The target is a thioredoxin domain-containing protein from the 50 kb inversion clade.

Target sequence: MEEKKELKKSKVIKIDSQKSWEHHISHATNKKYPVVVHFSAFWCVPSIVMNPFFQELASTYEDVLFLTLDVDEVKEIASKMEIKAMPTFLLLSGGTPMDKIVGANPDEIRKRIDHFVNSTHSYKSV

Starting binder: SEEEELERLKQRLLEVLREAEEAFREMESEEKMRQIMEEVAPRFRKELSKKFDEETTNRVLQELAGSFHFEENGIKIELRFN

Predicted complex (target, then binder):
């Protein structure tokens, strides 16, 4: 008898408003979850190519909140976080930016996310 | 004008298609291309529909689908909008 697991479903949450951004950041802060944010743009092919990779990451790290947003849909968030190029991956702890990874480099992104998550001591690997 | 705005949006969408074709040619993955375009294609309609009626939107989408040319090793991928 097979057991249905959420590991195959994407846990990436799309942020389409300032209110949604504030809600999820506050939630992650209260739960002490590290947050990884993919700043993407529909008009930016390298960021589109990264979407399947980001979904895979979200399935790998269960105690990490993975958010994605389109900078053209939420320009104020991207501006306030000083996002200048796409794709950019922002690593947050307690609402504070801890690392910013510019560019579509899966190996570099995975390495820095793994280091970040292990450094926060809240991560449980499976 | 509305006509100028439509042409600018059409050209931006064409640019996305050209860049996607080049990127996928380098990746040589028909399946990844299909997967990514299935995520992107509904967005084309959404962006056009924000400013233009259904008839104009459908016409532009048909033109965009006809402009997409991905052929690799005898495999051809067609772009379709619903």
């Amino acid at each position: 008898m097979e057991e249905k697991k959420e590991l195959k479903k994407s846990k990436v949450i799309k942020i389409d408003s300032q209110k949604s951004w504030e809600h999820h950041i506050s939630h992650a802060t209260n739960k002490k979850y590290p947050v990884v944010v993919h700043f993407s743009a529909f008009w930016c092919v390298p960021s589109i190519v990264m979407n399947p990779f980001f979904q895979e990451l979200a399935s790998t790290y269960e105690d990490v909140l993975f958010l994605t947003l389109d900078v053209d849909e939420v320009k104020e968030i991207a501006s306030k976080m000083e996002i200048k190029a796409m794709p950019t991956f922002l690593l947050l702890s307690g609402g504070t930016p801890m690392d910013k990874i510019v560019g579509a480099n899966p190996d570099e992104i995975r390495k820095r996310i793994d280091h970040f998550v292990n450094s926060t001591h809240s991560y449980k690997s499976v | 004008s509305e006509e100028e705005e439509l042409e600018r949006l059409k050209q931006r969408l064409l640019e996305v298609l050209r860049e996607a074709e080049e990127a996928f040619r380098e990746m040589e993955s028909e399946e990844k291309m299909r997967q990514i375009m299935e995520e992107v294609a509904p967005r084309f309609r959404k962006e056009l529909s924000k400013k233009f009626d259904e008839e104009t939107t459908n016409r532009v989408l048909q033109e965009l689908a006809g402009s997409f040319h991905f052929e690799e090793n005898g495999i051809k991928i067609e772009l379709r909008f619903n």

All structures and binding outcomes here are computer predictions, not measurements.

Problem: How does the binder with p.Arg12Tyr and p.Arg43Val compare with the starting design?

Solution: It is predicted to bind more weakly, so the start remains the incumbent. Originally, binder Arg12 rests against target Trp43, while binder Arg43 lies on target Phe42 and forms a salt bridge with target Asp70. Valine cannot keep that bridge, but the variant has no reliable modelled placement, and neither swap can be blamed alone.

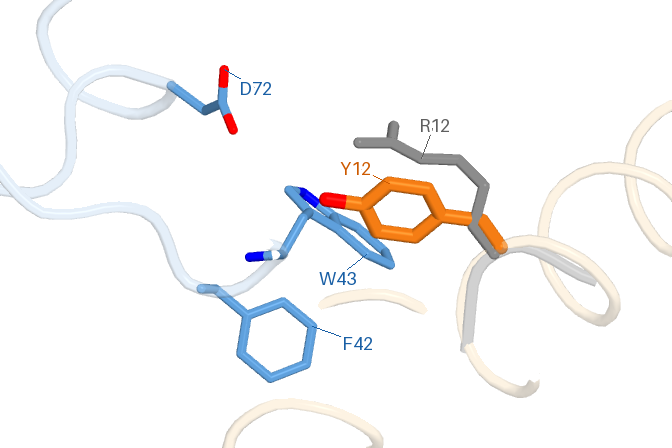
The p.Arg12Tyr swap, overlaid on the earlier pose, with the old side chain gray, the new one orange, and target Phe42, Trp43 and Asp72 blue. In every panel, a dashed line is a polar contact in that particular model; a bond that most other predictions lack is treated as absent in the text.

Problem: Does pairing p.Leu13Phe with p.Arg43Lys favour binding or disfavour it?

Solution: Disfavours it, by prediction. In the incumbent, Leu13 on the first helix touches target Trp43. Phenylalanine adds rigid bulk there, while lysine keeps the charge at binder position 43 but changes its geometry. The complex is too uncertain to show which matters.

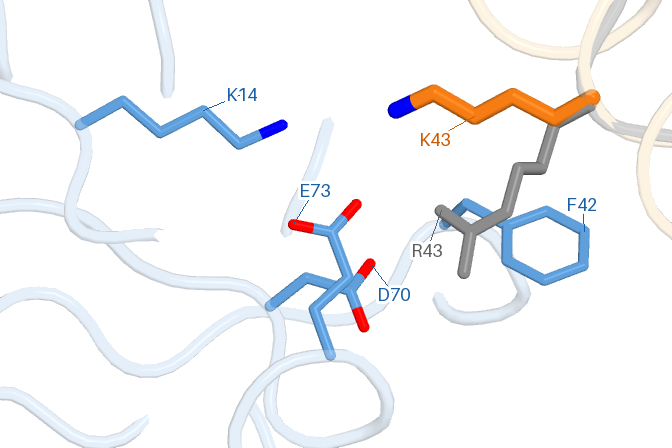
The p.Arg43Lys swap near target Lys14, Phe42, Asp70 and Glu73.

Problem: Does p.Leu13Val strengthen the binder's hold?

Solution: No, predicted binding gets weaker. No dependable arrangement emerges, but the shorter valine may struggle to reach target Trp43 as leucine does.

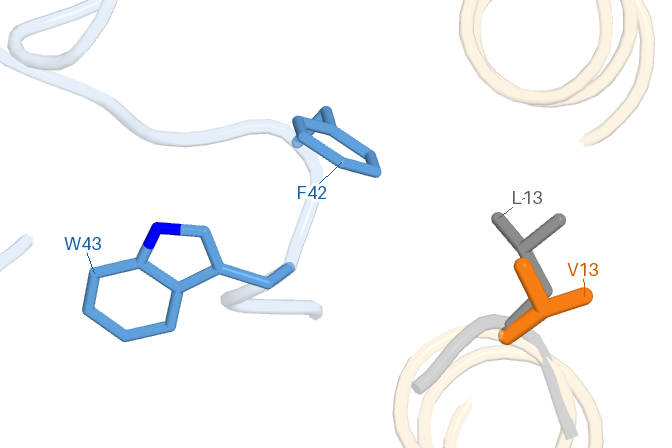
The p.Leu13Val swap beside target Phe42 and Trp43.

Problem: Would ordering p.Arg12Trp give me a better binder?

Solution: No, a worse one is expected. Binder Arg12 can lay its flexible chain along target Trp43, and a stiff ring may fit less well, though the variant's placement is unresolved.

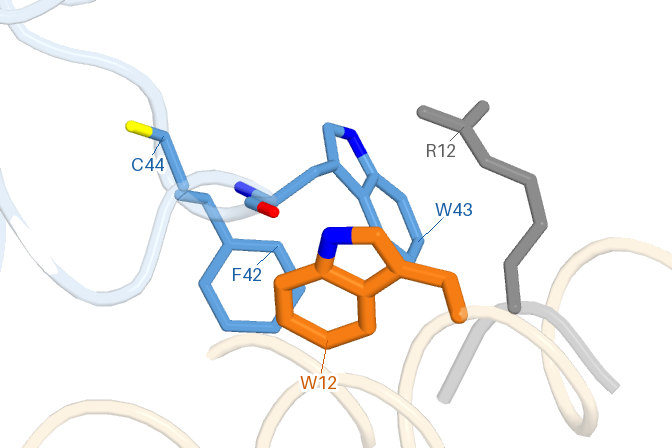
The p.Arg12Trp swap, overlaid on the earlier pose, with target Phe42, Trp43 and Cys44.

Problem: Any binding benefit from p.Ile36Ala?

Solution: Little benefit or harm is predicted, and the incumbent stays. Ile36, on the binder's second helix, meets target Val49. Alanine offers less nonpolar surface, and the variant cannot be placed confidently, so contacts do not explain the tie.

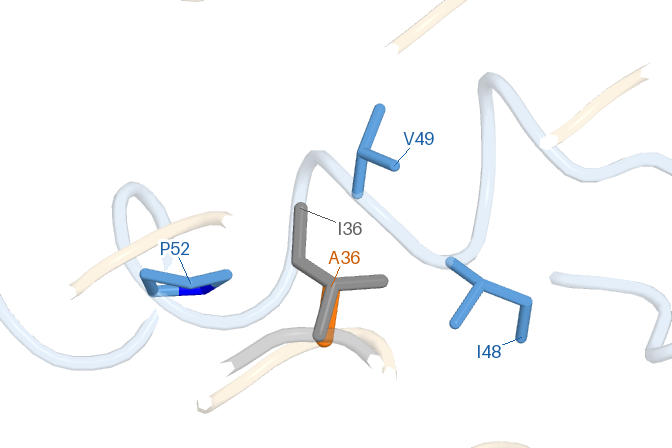
The p.Ile36Ala swap with target Ile48, Val49 and Pro52.

Problem: Could p.Leu13Met give the binder a tighter hold?

Solution: Yes, a far tighter predicted hold, making this the incumbent. Methionine touches target Trp43 as leucine did. Elsewhere, binder Val16 gains contact with target Val45, and binder Lys32 meets target Pro52 and forms a salt bridge with target Glu56. An unbranched, flexible chain at position 13 may let both helices settle better.

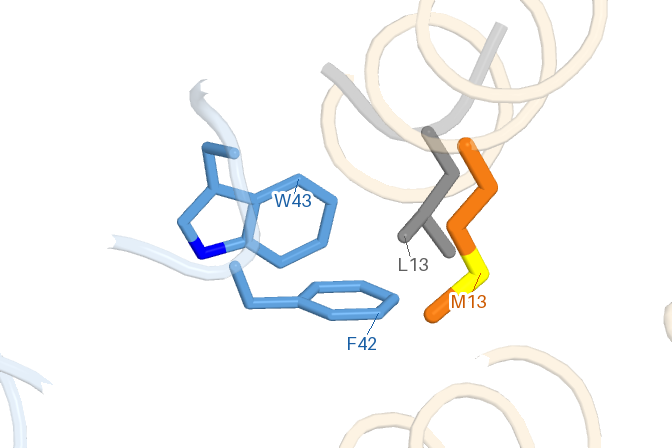
The p.Leu13Met swap beside target Phe42 and Trp43.

Problem: How does the p.Arg43Glu design bind compared with the incumbent?

Solution: More weakly, in the model. The incumbent's Arg43 pairs with target Asp70 and Glu73, despite the target's positive Lys14 nearby. Glutamate still leans on target Phe42 but loses both salt bridges and brings negative charge close to Glu73, which probably explains the decline.

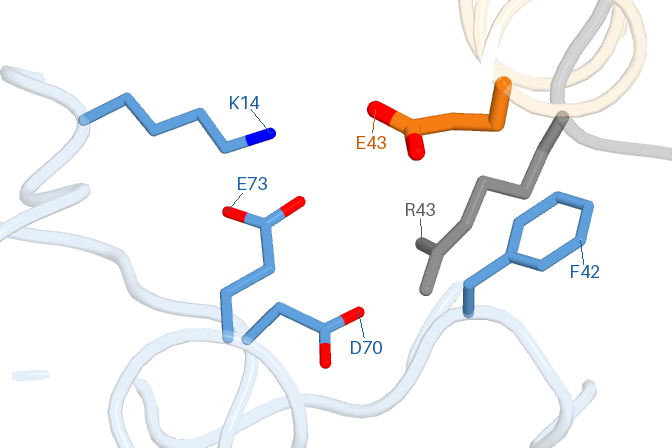
The p.Arg43Glu swap among target Lys14, Phe42, Asp70 and Glu73.

Problem: Do p.Ala23Leu and p.Glu39Asp together favour binding or disfavour it?

Solution: They strongly disfavour predicted binding. Binder Ala23, on the first helix, only grazes target Val49, whereas leucine contacts both Val45 and Val49. On the second helix, aspartate keeps glutamate's hydrogen bond to target Asn51. However, binder Val40 leaves target Phe42, and binder Glu47 leaves target Trp43. Either added bulk or shortened reach could be shifting the binder.

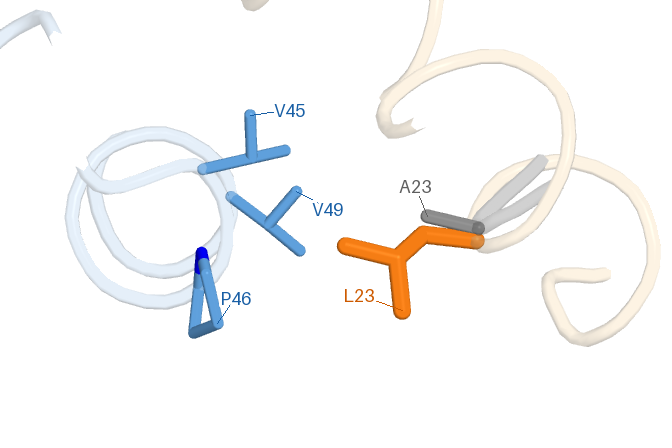
The p.Ala23Leu swap, with the old binder overlaid on the new pose, near target Val45, Pro46 and Val49.

Problem: Do p.Val16Trp and p.Ile36Met strengthen the hold?

Solution: No, computed binding weakens. Binder Trp16 keeps valine's contacts with target Trp43 and Val45, adds Phe42 and Ile48, and hydrogen-bonds to the Phe42 backbone. Binder Met36 keeps target Val49 but trades Pro52 for Ile48, and binder Val40 loses target Phe42. The larger side chains may together unseat the second helix.

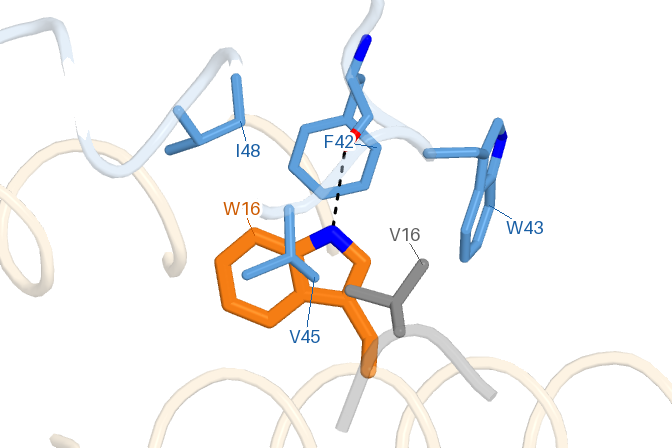
The p.Val16Trp swap with target Phe42, Trp43, Val45 and Ile48.

Problem: Would ordering p.Glu15Asn with p.Lys32Asp give me a better binder?

Solution: Yes, a better one is predicted, and both swaps join the incumbent. Binder position 15, on the first helix, has no steady target contact before or after. On the second, Asp32 stays against target Pro52 but gives up lysine's salt bridge to target Glu56, while binder Gln35 gains a hydrogen bond to target Gln55. That bond may help, but neither swap is tested alone.

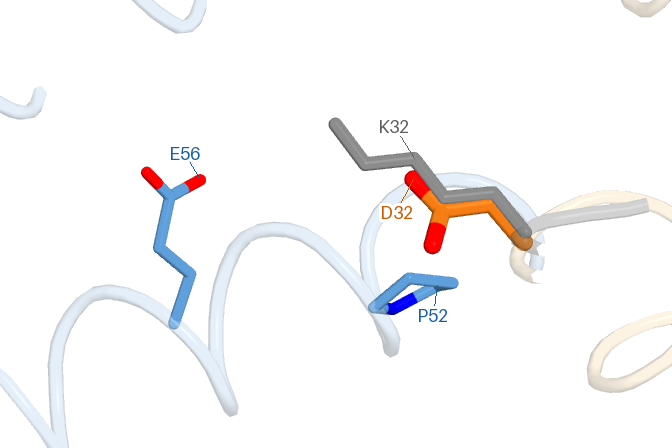
The p.Lys32Asp swap near target Pro52 and Glu56.

Problem: Any binding benefit from p.Arg12Gly?

Solution: None; it is a predicted liability. Glycine hardly reaches target Trp43, where arginine rested, and binder Glu47 loses that ring too. Removing the side chain probably costs packing, and glycine may also loosen the helix.

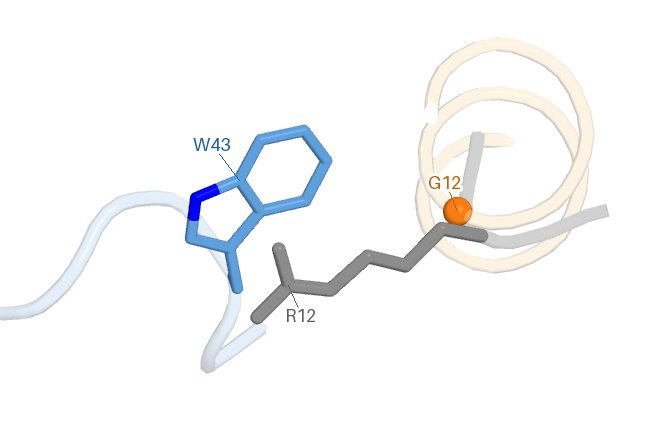
The p.Arg12Gly swap beside target Trp43.

Problem: Could p.Ile36Glu tighten the hold?

Solution: No, the modelled hold is far looser. The incumbent's Ile36 covers target Val49 and Pro52. The variant has no trustworthy placement, but burying a charge on this nonpolar patch is likely costly, whereas uncharged alanine made little difference in the starting design.

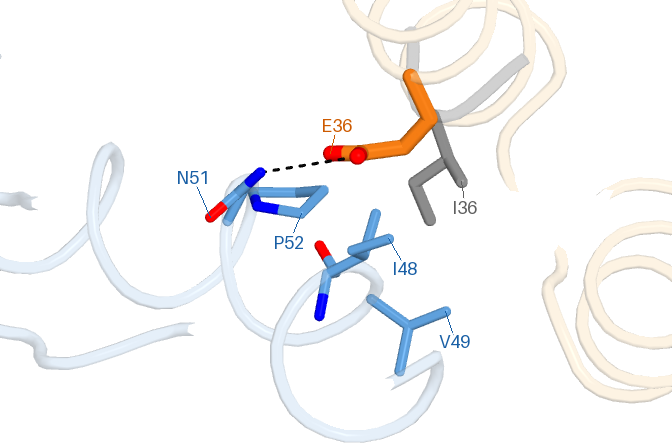
The p.Ile36Glu swap with target Ile48, Val49, Asn51 and Pro52.

Problem: How does the p.Ala20Leu design bind compared with the incumbent?

Solution: It is predicted to bind more tightly and becomes the incumbent. Ala20, on the binder's first helix, only brushes target Val45. Leucine sits against it, plausibly filling a small hydrophobic gap.

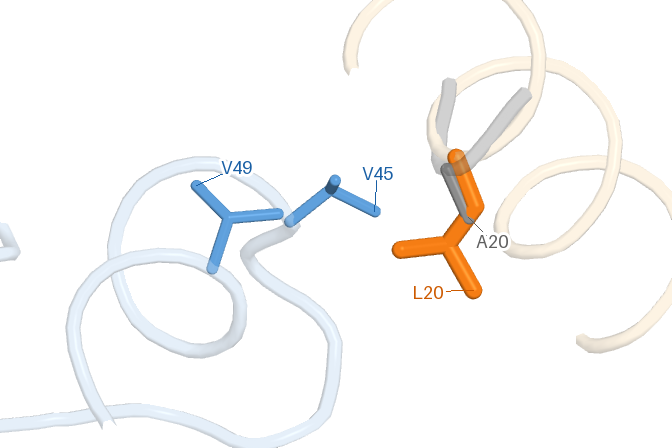
The p.Ala20Leu swap near target Val45 and Val49.

Problem: Does combining p.Glu19Tyr and p.Lys46Tyr favour binding or disfavour it?

Solution: Disfavours it, according to the model. On the binder's first helix, Glu19 touches target Val45, and tyrosine extends this to Pro46 and Val49. On the second, Lys46 skims target Glu73, while its replacement finds no steady partner. Losing positive charge near that acid might hurt, but the contacts do not settle the cause.

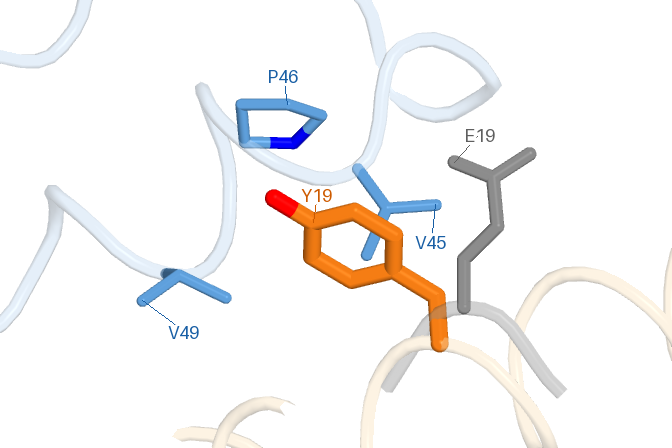
The p.Glu19Tyr swap with target Val45, Pro46 and Val49.

Problem: Does p.Phe44Met strengthen the binder's grip?

Solution: No, predicted binding stays roughly where it was, and the incumbent is kept. Either side chain reaches target Phe42 from the binder's second helix, suggesting that this contact does not require an aromatic ring.

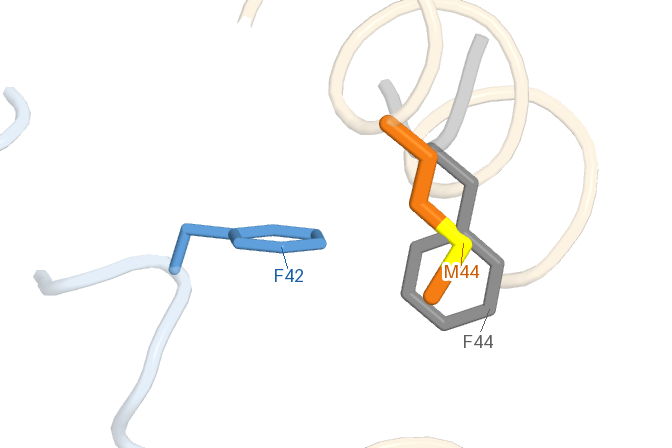
The p.Phe44Met swap beside target Phe42.

Problem: Would ordering p.Val16Phe give me a better binder?

Solution: No, an equivalent one is expected, so valine stays. Phenylalanine adds target Phe42 to valine's partners, Trp43 and Val45. Binder Met27 gains target Val49 and binder Phe44 gains target Trp43, but binder Leu20 and Glu47 lose target Val45 and Trp43, respectively. The gains and losses appear to cancel.

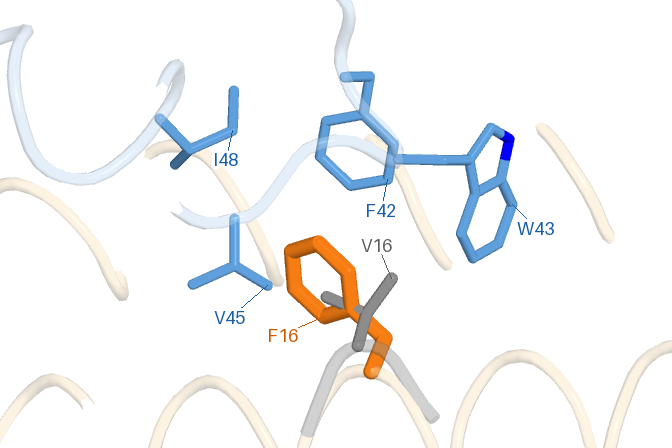
The p.Val16Phe swap with target Phe42, Trp43, Val45 and Ile48.

The best design overall carries p.Leu13Met, p.Glu15Asn, p.Ala20Leu and p.Lys32Asp. It has a confidently modelled interface and is predicted to bind far better than the start.

Final binder: SEEEELERLKQRMLNVLRELEEAFREMESEEDMRQIMEEVAPRFRKELSKKFDEETTNRVLQELAGSFHFEENGIKIELRFN

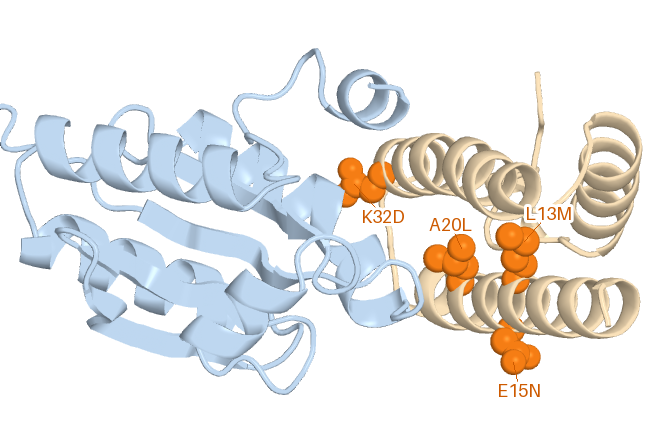
The final complex, with the target pale blue, the binder pale orange and side chains that differ from the start as orange spheres.

The predictions favour a binder that covers the target's exposed nonpolar residues. On the first helix, Leu9, Arg12, Met13 and Val16 gather around target Trp43, with long, flexible chains preferred at 12 and 13, while Val16, Glu19 and Leu20 meet target Val45. On the second, nonpolar Val40 and Phe44 (or methionine at 44) cover target Phe42, and Ile36 covers target Val49 and Pro52.

Polar contacts complete the favoured interface: binder Arg43 pairs with target Asp70 and Glu73, and binder Gln35 and Glu39 hydrogen-bond to target Gln55 and Asn51. Binder Asn15 and Asp32 are supported only as a pair. The predictions argue against glutamate at binder position 36 or 43, tryptophan or glycine at 12, and valine at 13, and they show no reward for bulk that adds contacts in one place while losing them in another.